# Side-chain swaps in a minibinder against a bacterial PTS EIIA domain

The target was a bacterial PTS EIIA type-2 domain-containing protein, from a family involved in sugar uptake. Its site combined a helical face, mixing nonpolar and charged side chains, with a neighboring loop.

Target sequence: MSMDLAKLLGEKRIISEMRSSSNQEAIKELINHLCENNFLPLEKKSETIRDLIKREDKTTTGIGSGVAIPHVNSDAVDSTLMIFGRSLEGIDFESIDNNPVNFVVLFLIPKCNDNKHLQTLATIARFFTKGDIRERLLNATSNTDILKVIETHNN

Starting 65-residue binder: NKEEIKKEAFKRIKYILKSKDLSDEKIKELFKEAYEIVDEFVEENEDEEEIRIQAQAIVNFLKSV

Backbone model:
Amino acid sequence: MSMDLAKLLGEKRIISEMRSSSNQEAIKELINHLCENNFLPLEKKSETIRDLIKREDKTTTGIGSGVAIPHVNSDAVDSTLMIFGRSLEGIDFESIDNNPVNFVVLFLIPKCNDNKHLQTLATIARFFTKGDIRERLLNATSNTDILKVIETHNN
Amino acid sequence: NKEEIKKEAFKRIKYILKSKDLSDEKIKELFKEAYEIVDEFVEENEDEEEIRIQAQAIVNFLKSV
């Protein structure tokens, strides 16, 4: 199943400049943003953060070339909930290639849709690891610009 | 070369799934899906380093299953 990253994100689920310097801070920053914008119930915040950190601790989702893809199943969502964060300074995700992460793509999948993990990961990896896409995302100046890059290059 | 990257990714996927405490049906399902995705990465892309990173995303997920 092909998915449309631009529709999943929208402008309100983009942080154009993250403040975090570590994987745990980045997960908290992204989930706080979802809660503050009413995409995730506040009462689910602590559990969601804990589950994401637990998943990240199993094996890093920093897959290389400045990309990390933290993710979990969650009963807090009825459909895939995704948020993108950019850090120009870079975030230490303990990435496999030992490089800082500039792009964090976090998603939550309903537990009833557990079979969609690989396709979601594949879509994110296919798009965000391309060198020309990463260059355009680094040069973007607003959430609108970031979303436009995703819209025009989402295959 | 791209074919070597693909073969190495398939070996890693097979090895990981054989070590999981999952039903035979689930293992076959995950392998088929992962195989198809990695094959598509290789087919769609000429940049070997991008392919390695894309395949690594699949491998890392399977390690966490």
């Amino acid at each position: 199943m092909s998915m449309d990253l631009a529709k999943l994100l929208g402008e309100k689920r983009i942080i154009s400049e993250m403040r975090s310097s570590s994987n745990q801070e980045a997960i908290k920053e992204l989930i706080n943003h979802l809660c503050e914008n009413n995409f995730l119930p506040l009462e689910k915040k602590s559990e969601t953060i804990r589950d994401l950190i637990k998943r990240e601790d199993k094996t890093t989702t920093g897959i290389g070339s400045g990309v990390a893809i933290p993710h979990v199943n969650s009963d807090a969502v009825d459909s895939t909930l995704m948020i993108f964060g950019r850090s120009l300074e870079g975030i230490d995700f303990e990435s496999i290639d030992n490089n800082p992460v500039n792009f964090v793509v976090l998603f939550l999948i309903p537990k009833c849709n557990d079979n969609k993990h690989l396709q979601t990961l594949a879509t994110i990896a296919r798009f965000f690891t391309k060198g020309d896409i990463r260059e355009r995302l680094l040069n973007a100046t607003s959430n609108t610009d970031i979303l436009k890059v995703i819209e025009t290059h989402n295959n | 070369n791209k074919e070597e990257i693909k073969k190495e990714a398939f070996k890693r996927i097979k090895y990981i799934l054989k070590s999981k405490d999952l039903s035979d049906e689930k293992i076959k399902e995950l392998f088929k899906e992962a195989y198809e995705i990695v094959d598509e990465f290789v087919e769609e892309n000429e940049d070997e380093e991008e392919i390695r990173i894309q395949a690594q995303a699949i491998v890392n997920f399977l390690k966490s299953v």

The binder approached through helices 2 and 3. All structures and outcomes here were computed, so they are plausible predictions that no experiment has checked.

## Variant 1

I37F with Q54A underperformed the start in silico. Binder position 37, on helix 2, slid from target L118 toward T123 and R126 as the pose moved. On helix 3, alanine gave up glutamine's hydrogen bond to target T129 and its contact with A125, probably leaving a gap. Neither swap was kept.

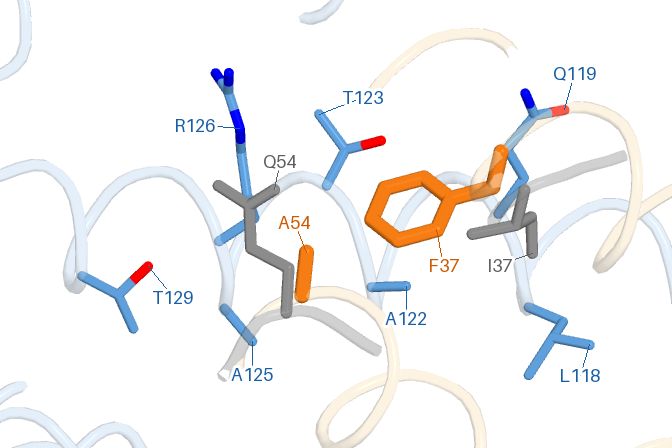
I37F and Q54A near target L118, A122, R126 and T129, with old side chains gray, new ones orange and target residues blue. Only one of the repeated predictions is pictured each time, with dashes for its possible hydrogen bonds; the text counts only contacts that most of the models share.

## Variant 2

I37Y, E40D and F61Y together left predicted stability essentially unchanged. Both tyrosines kept their predecessors' partners, including target L118, while the shorter D40 lost the salt bridge to target R126. The start remained the current lead.

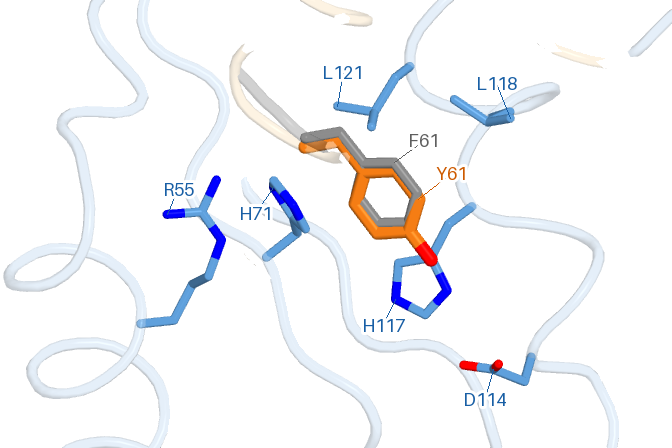
F61Y beside target H71, H117, L118 and L121.

## Variant 3

I5V, E50D and Q54F were predicted to stabilize the complex, and this became the current lead. Binder F54 traded the hydrogen bond to target T129 for contact with A122, while still covering A125 and R126. A broad ring plausibly suits those small alanines, though its effect was not isolated. Binder D50 retained the hydrogen bond to target G131's backbone, and V5 made no lasting contact.

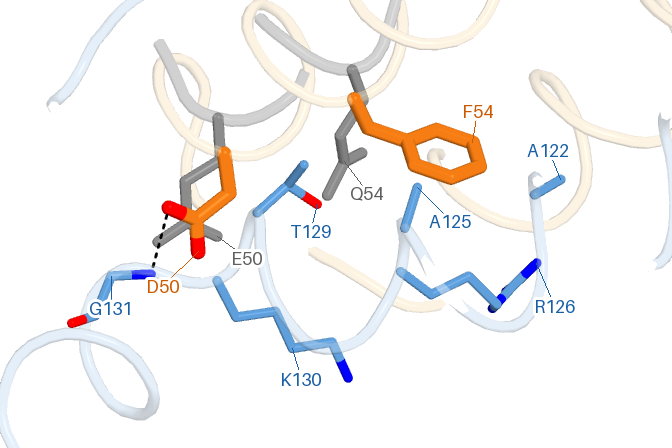
Q54F and E50D along target A122, A125, R126, K130 and G131.

## Variant 4

The combination of I37F, E46D and I53L outperformed the current lead in silico and replaced it. Binder F37 still met target L118, Q119 and A122, L53 still met I63, G64, S65 and T129, and D46 stayed clear. Better shape fit may explain the gain, as binder I58 and F61 picked up contacts. I37F's success here cast suspicion on Q54A in variant 1.

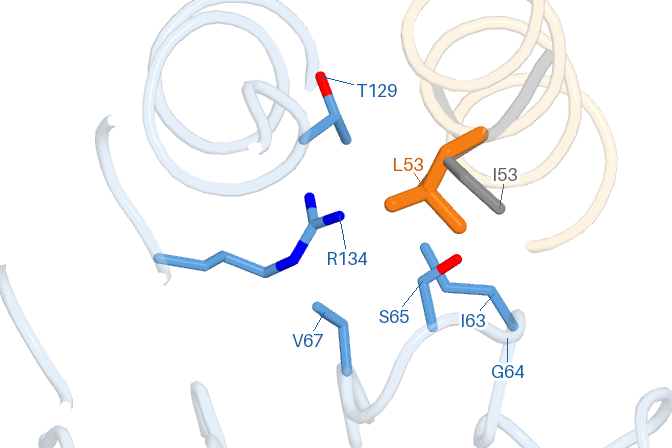
I53L against target I63, G64, S65 and T129.

## Variant 5

Pairing E33L with F54I was predicted to destabilize the complex sharply. Binder L33 added target N115 to its L118 contact, but I54 no longer reached A122, and binder D50 lost its hold on target K130 and G131. The smaller, branched side chain at 54 may have seated helix 3 less well.

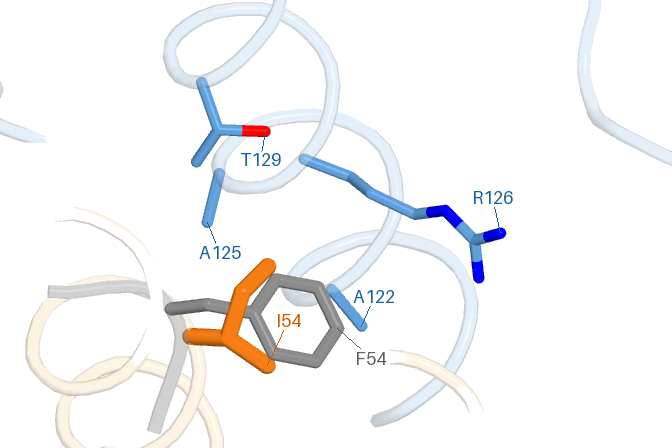
F54I facing target A122, A125, R126 and T129.

## Variant 6

K26Q, N45D and L53I underperformed badly in silico, and the model could not place the binder reliably. Binder K26 and N45 had only grazed the target, whereas L53 had rested against its I63–S65 loop. Isoleucine had occupied that spot in earlier leads, so the contacts did not explain so large a drop.

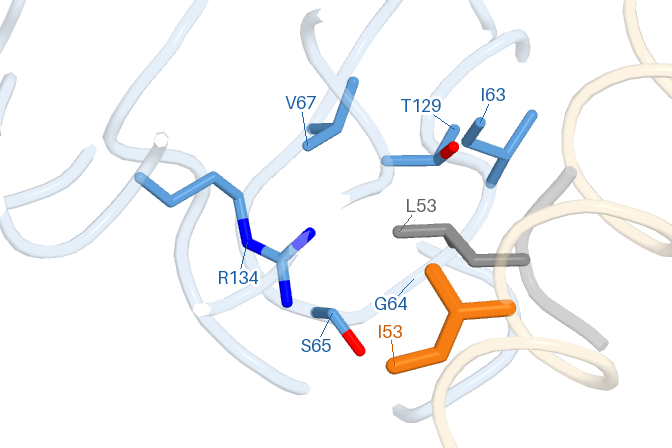
L53I near target I63, S65 and T129, with the variant superimposed on the earlier pose.

## Variant 7

A large predicted destabilization followed F54Y, N60L and F61L, with no dependable binding mode. Binder N60 had hydrogen-bonded to target R55 and the T60 backbone, which leucine's side chain cannot do. Binder F61 had nestled among target H71, H117, L118 and L121, where leucine offers less surface. Either change, or the added hydroxyl at 54, could have been responsible.

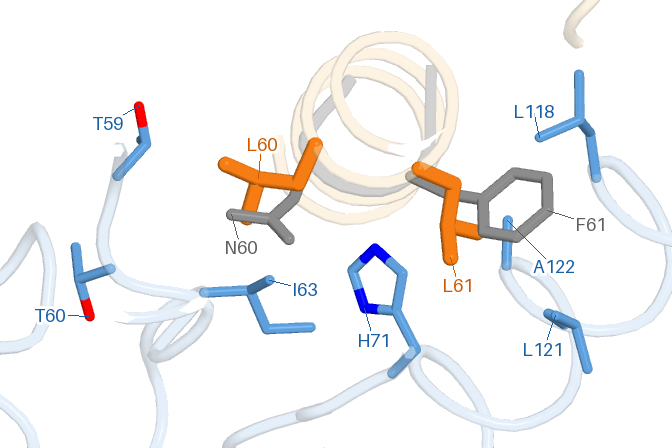
N60L and F61L near target T60, I63, H71, L118 and L121.

## Variant 8

E33L and V65L outperformed the current lead in silico, and both were carried forward. Binder L33 touched target N115 and L118, putting a nonpolar neighbor beside that leucine in place of an acid. Terminal L65 reached target D114, which valine had not steadily done, and binder L30 joined in at D114 and N115. This made F54I the likelier problem in variant 5.

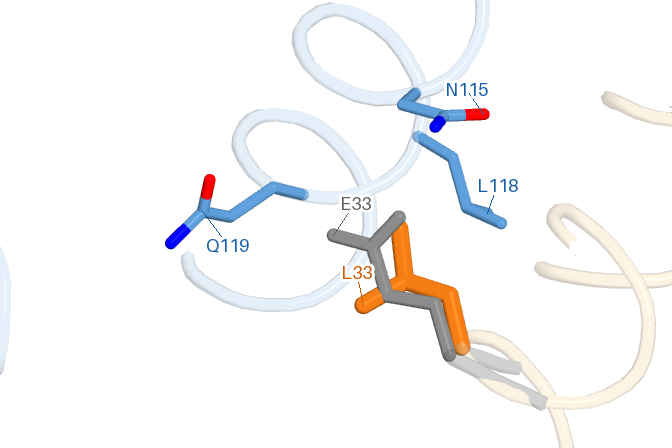
E33L beside target N115, L118 and Q119.

## Variant 9

With E29Y, F41I and S64A, the complex was predicted to be strongly destabilized, and its arrangement became uncertain. Binder E29 had been peripheral, but F41 had lain against target R126 and K130, and S64 against R55. Losing the ring or the serine hydroxyl may have mattered.

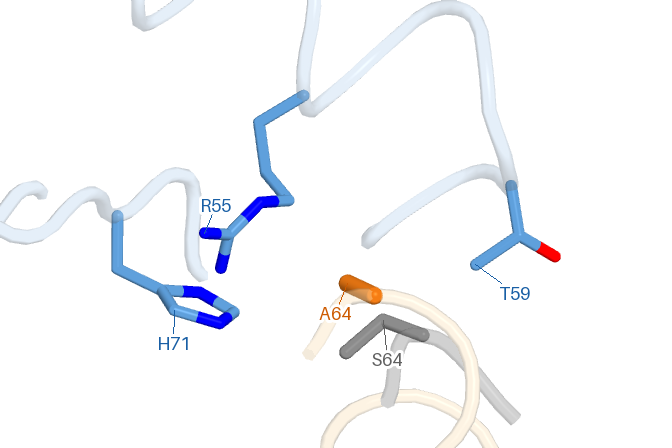
S64A near target R55, T59 and H71.

## Variant 10

L30M plus F41L underperformed in silico. Binder M30 kept target D114 and exchanged N115 for L118, while L41 kept target R126 but lost K130. Phenylalanine probably spans those long, basic side chains better than leucine.

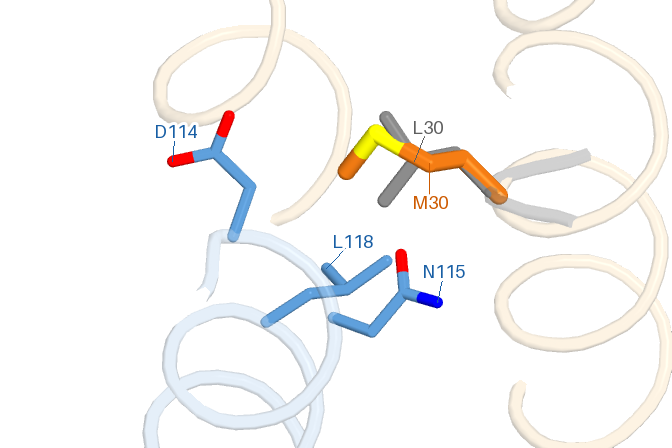
L30M next to target D114, N115 and L118.

## Variant 11

K6R, F41K and N45T were predicted to destabilize the complex severely. Binder R6 and T45 made no stable contact, and K41 only brushed target R126 and T129. Binder D50 also let go of target K130 and G131. A positive charge likely fits poorly beside this basic patch.

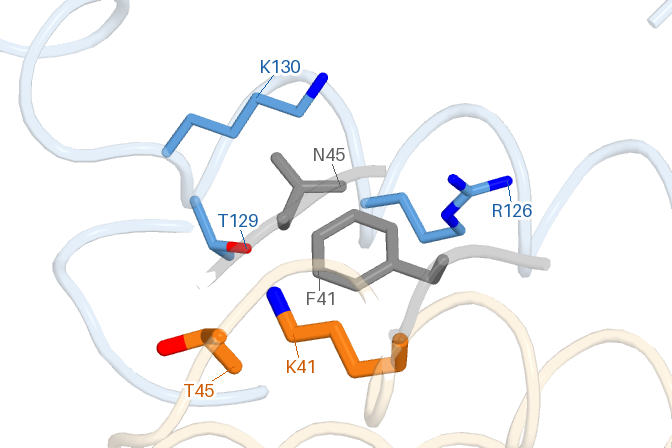
F41K and N45T near target R126, T129 and K130.

## Variant 12

E29V with F37M fell far behind the current lead in silico, yielding no trustworthy pose. Binder E29 had scarcely met target N115, while F37 had covered L118, Q119 and A122. Flexible methionine may fill that space less well, though valine could also have weakened helix 2.

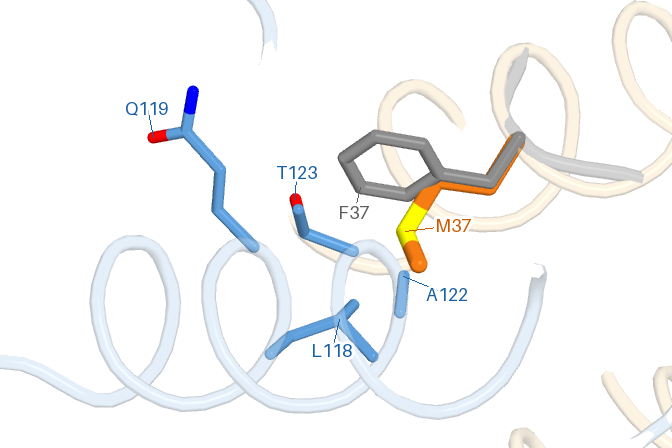
F37M near target L118, Q119 and A122, with the variant overlaid on the earlier pose.

## Variant 13

L30F and A57E were predicted to destabilize the complex greatly, leaving the docking unresolved. Binder A57 had sat just off target I63, L121 and A125, a nonpolar setting where burying glutamate would probably be costly. A ring at binder position 30 might also have crowded target D114 and N115.

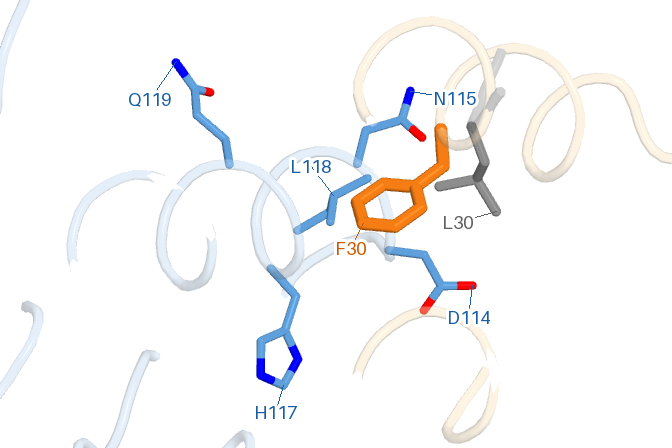
L30F near target D114, N115 and L118, with the variant mapped onto the earlier pose.

## Variant 14

The K26Y, Q56Y and L65K variant underperformed by a wide margin in silico. The binder shifted, and none of the new side chains held on to the target. Binder Q56's contacts with target I63 and I96 disappeared, as did L65's with D114, despite lysine's complementary charge. Which swap caused the move was unclear.

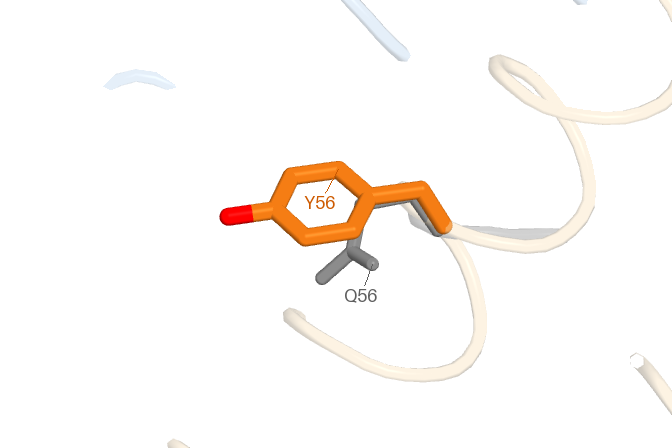
Q56Y, with the old binder overlaid on the new pose and no target residue near enough to draw.

## Variant 15

Combining L53I and F54I brought a steep predicted destabilization and no credible placement. Binder L53 had bridged the target's I63–S65 loop and T129, while F54 had covered A122, A125 and R126. Adjacent beta-branched residues may fit poorly here, consistent with the losses in variants 5 and 6.

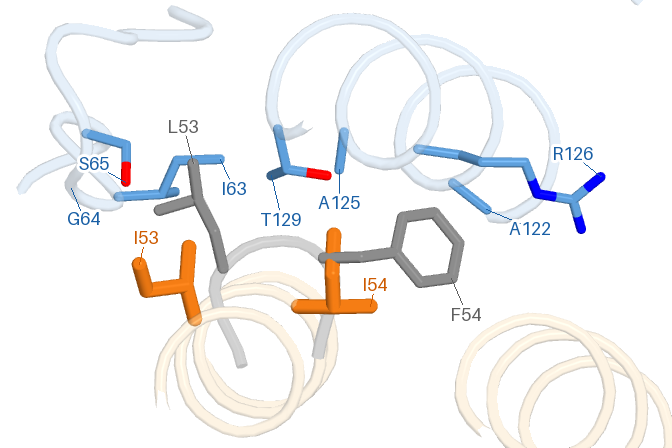
L53I and F54I near target I63, S65, A122, A125 and R126.

## Variant 16

L30Q, F41K and L65N underperformed heavily in silico, without a convincing pose. The swaps replaced both binder leucines touching target D114 with polar residues and again introduced lysine where F41 had met target R126 and K130. Lost nonpolar contact and charge repulsion were both plausible causes.

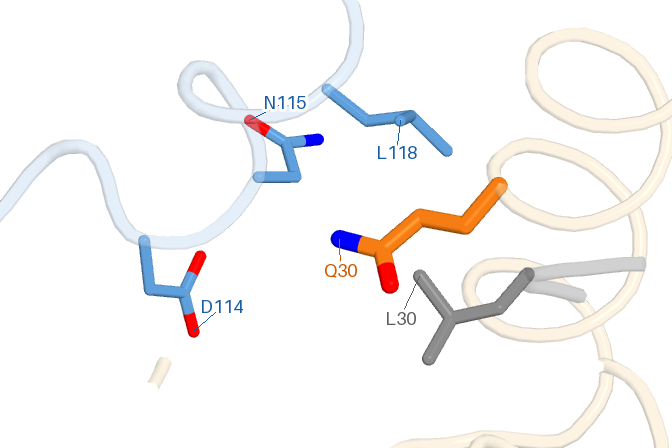
L30Q beside target D114, N115 and L118.

## What the predictions favor

Variant 8 was the best overall and far outperformed the start in silico, with a confidently modelled interface. It carried I5V, E33L, I37F, E46D, E50D, I53L, Q54F and V65L.

Final sequence: NKEEVKKEAFKRIKYILKSKDLSDEKIKELFKLAYEFVDEFVEENDDEEDIRLFAQAIVNFLKSL

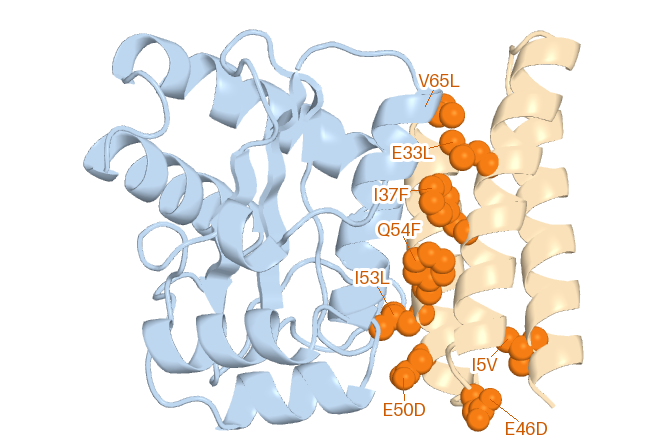
The final complex, with the target pale blue, the binder pale orange and side chains changed from the start as orange spheres.

Because swaps came in groups, individual preferences remain inferences. The predictions favor nonpolar coverage of the target's L118–R126 helix face, with phenylalanine at binder positions 37, 54 and 61, although tyrosine appeared tolerable at 37 and 61. They also favor binder F41 against target R126 and K130, L53 against the I63–S65 loop, and leucines at 30, 33 and 65 around target D114, N115 and L118.

At the edges, the best model kept polar anchors: binder E44 to target R126, D50 to the G131 backbone, N60 to R55 and the T60 backbone, and S64's backbone to K58. The predictions argue against shrinking the rings at binder positions 41 and 54, placing lysine at 41 beside the target's basic patch, or putting a bulky acid at 57.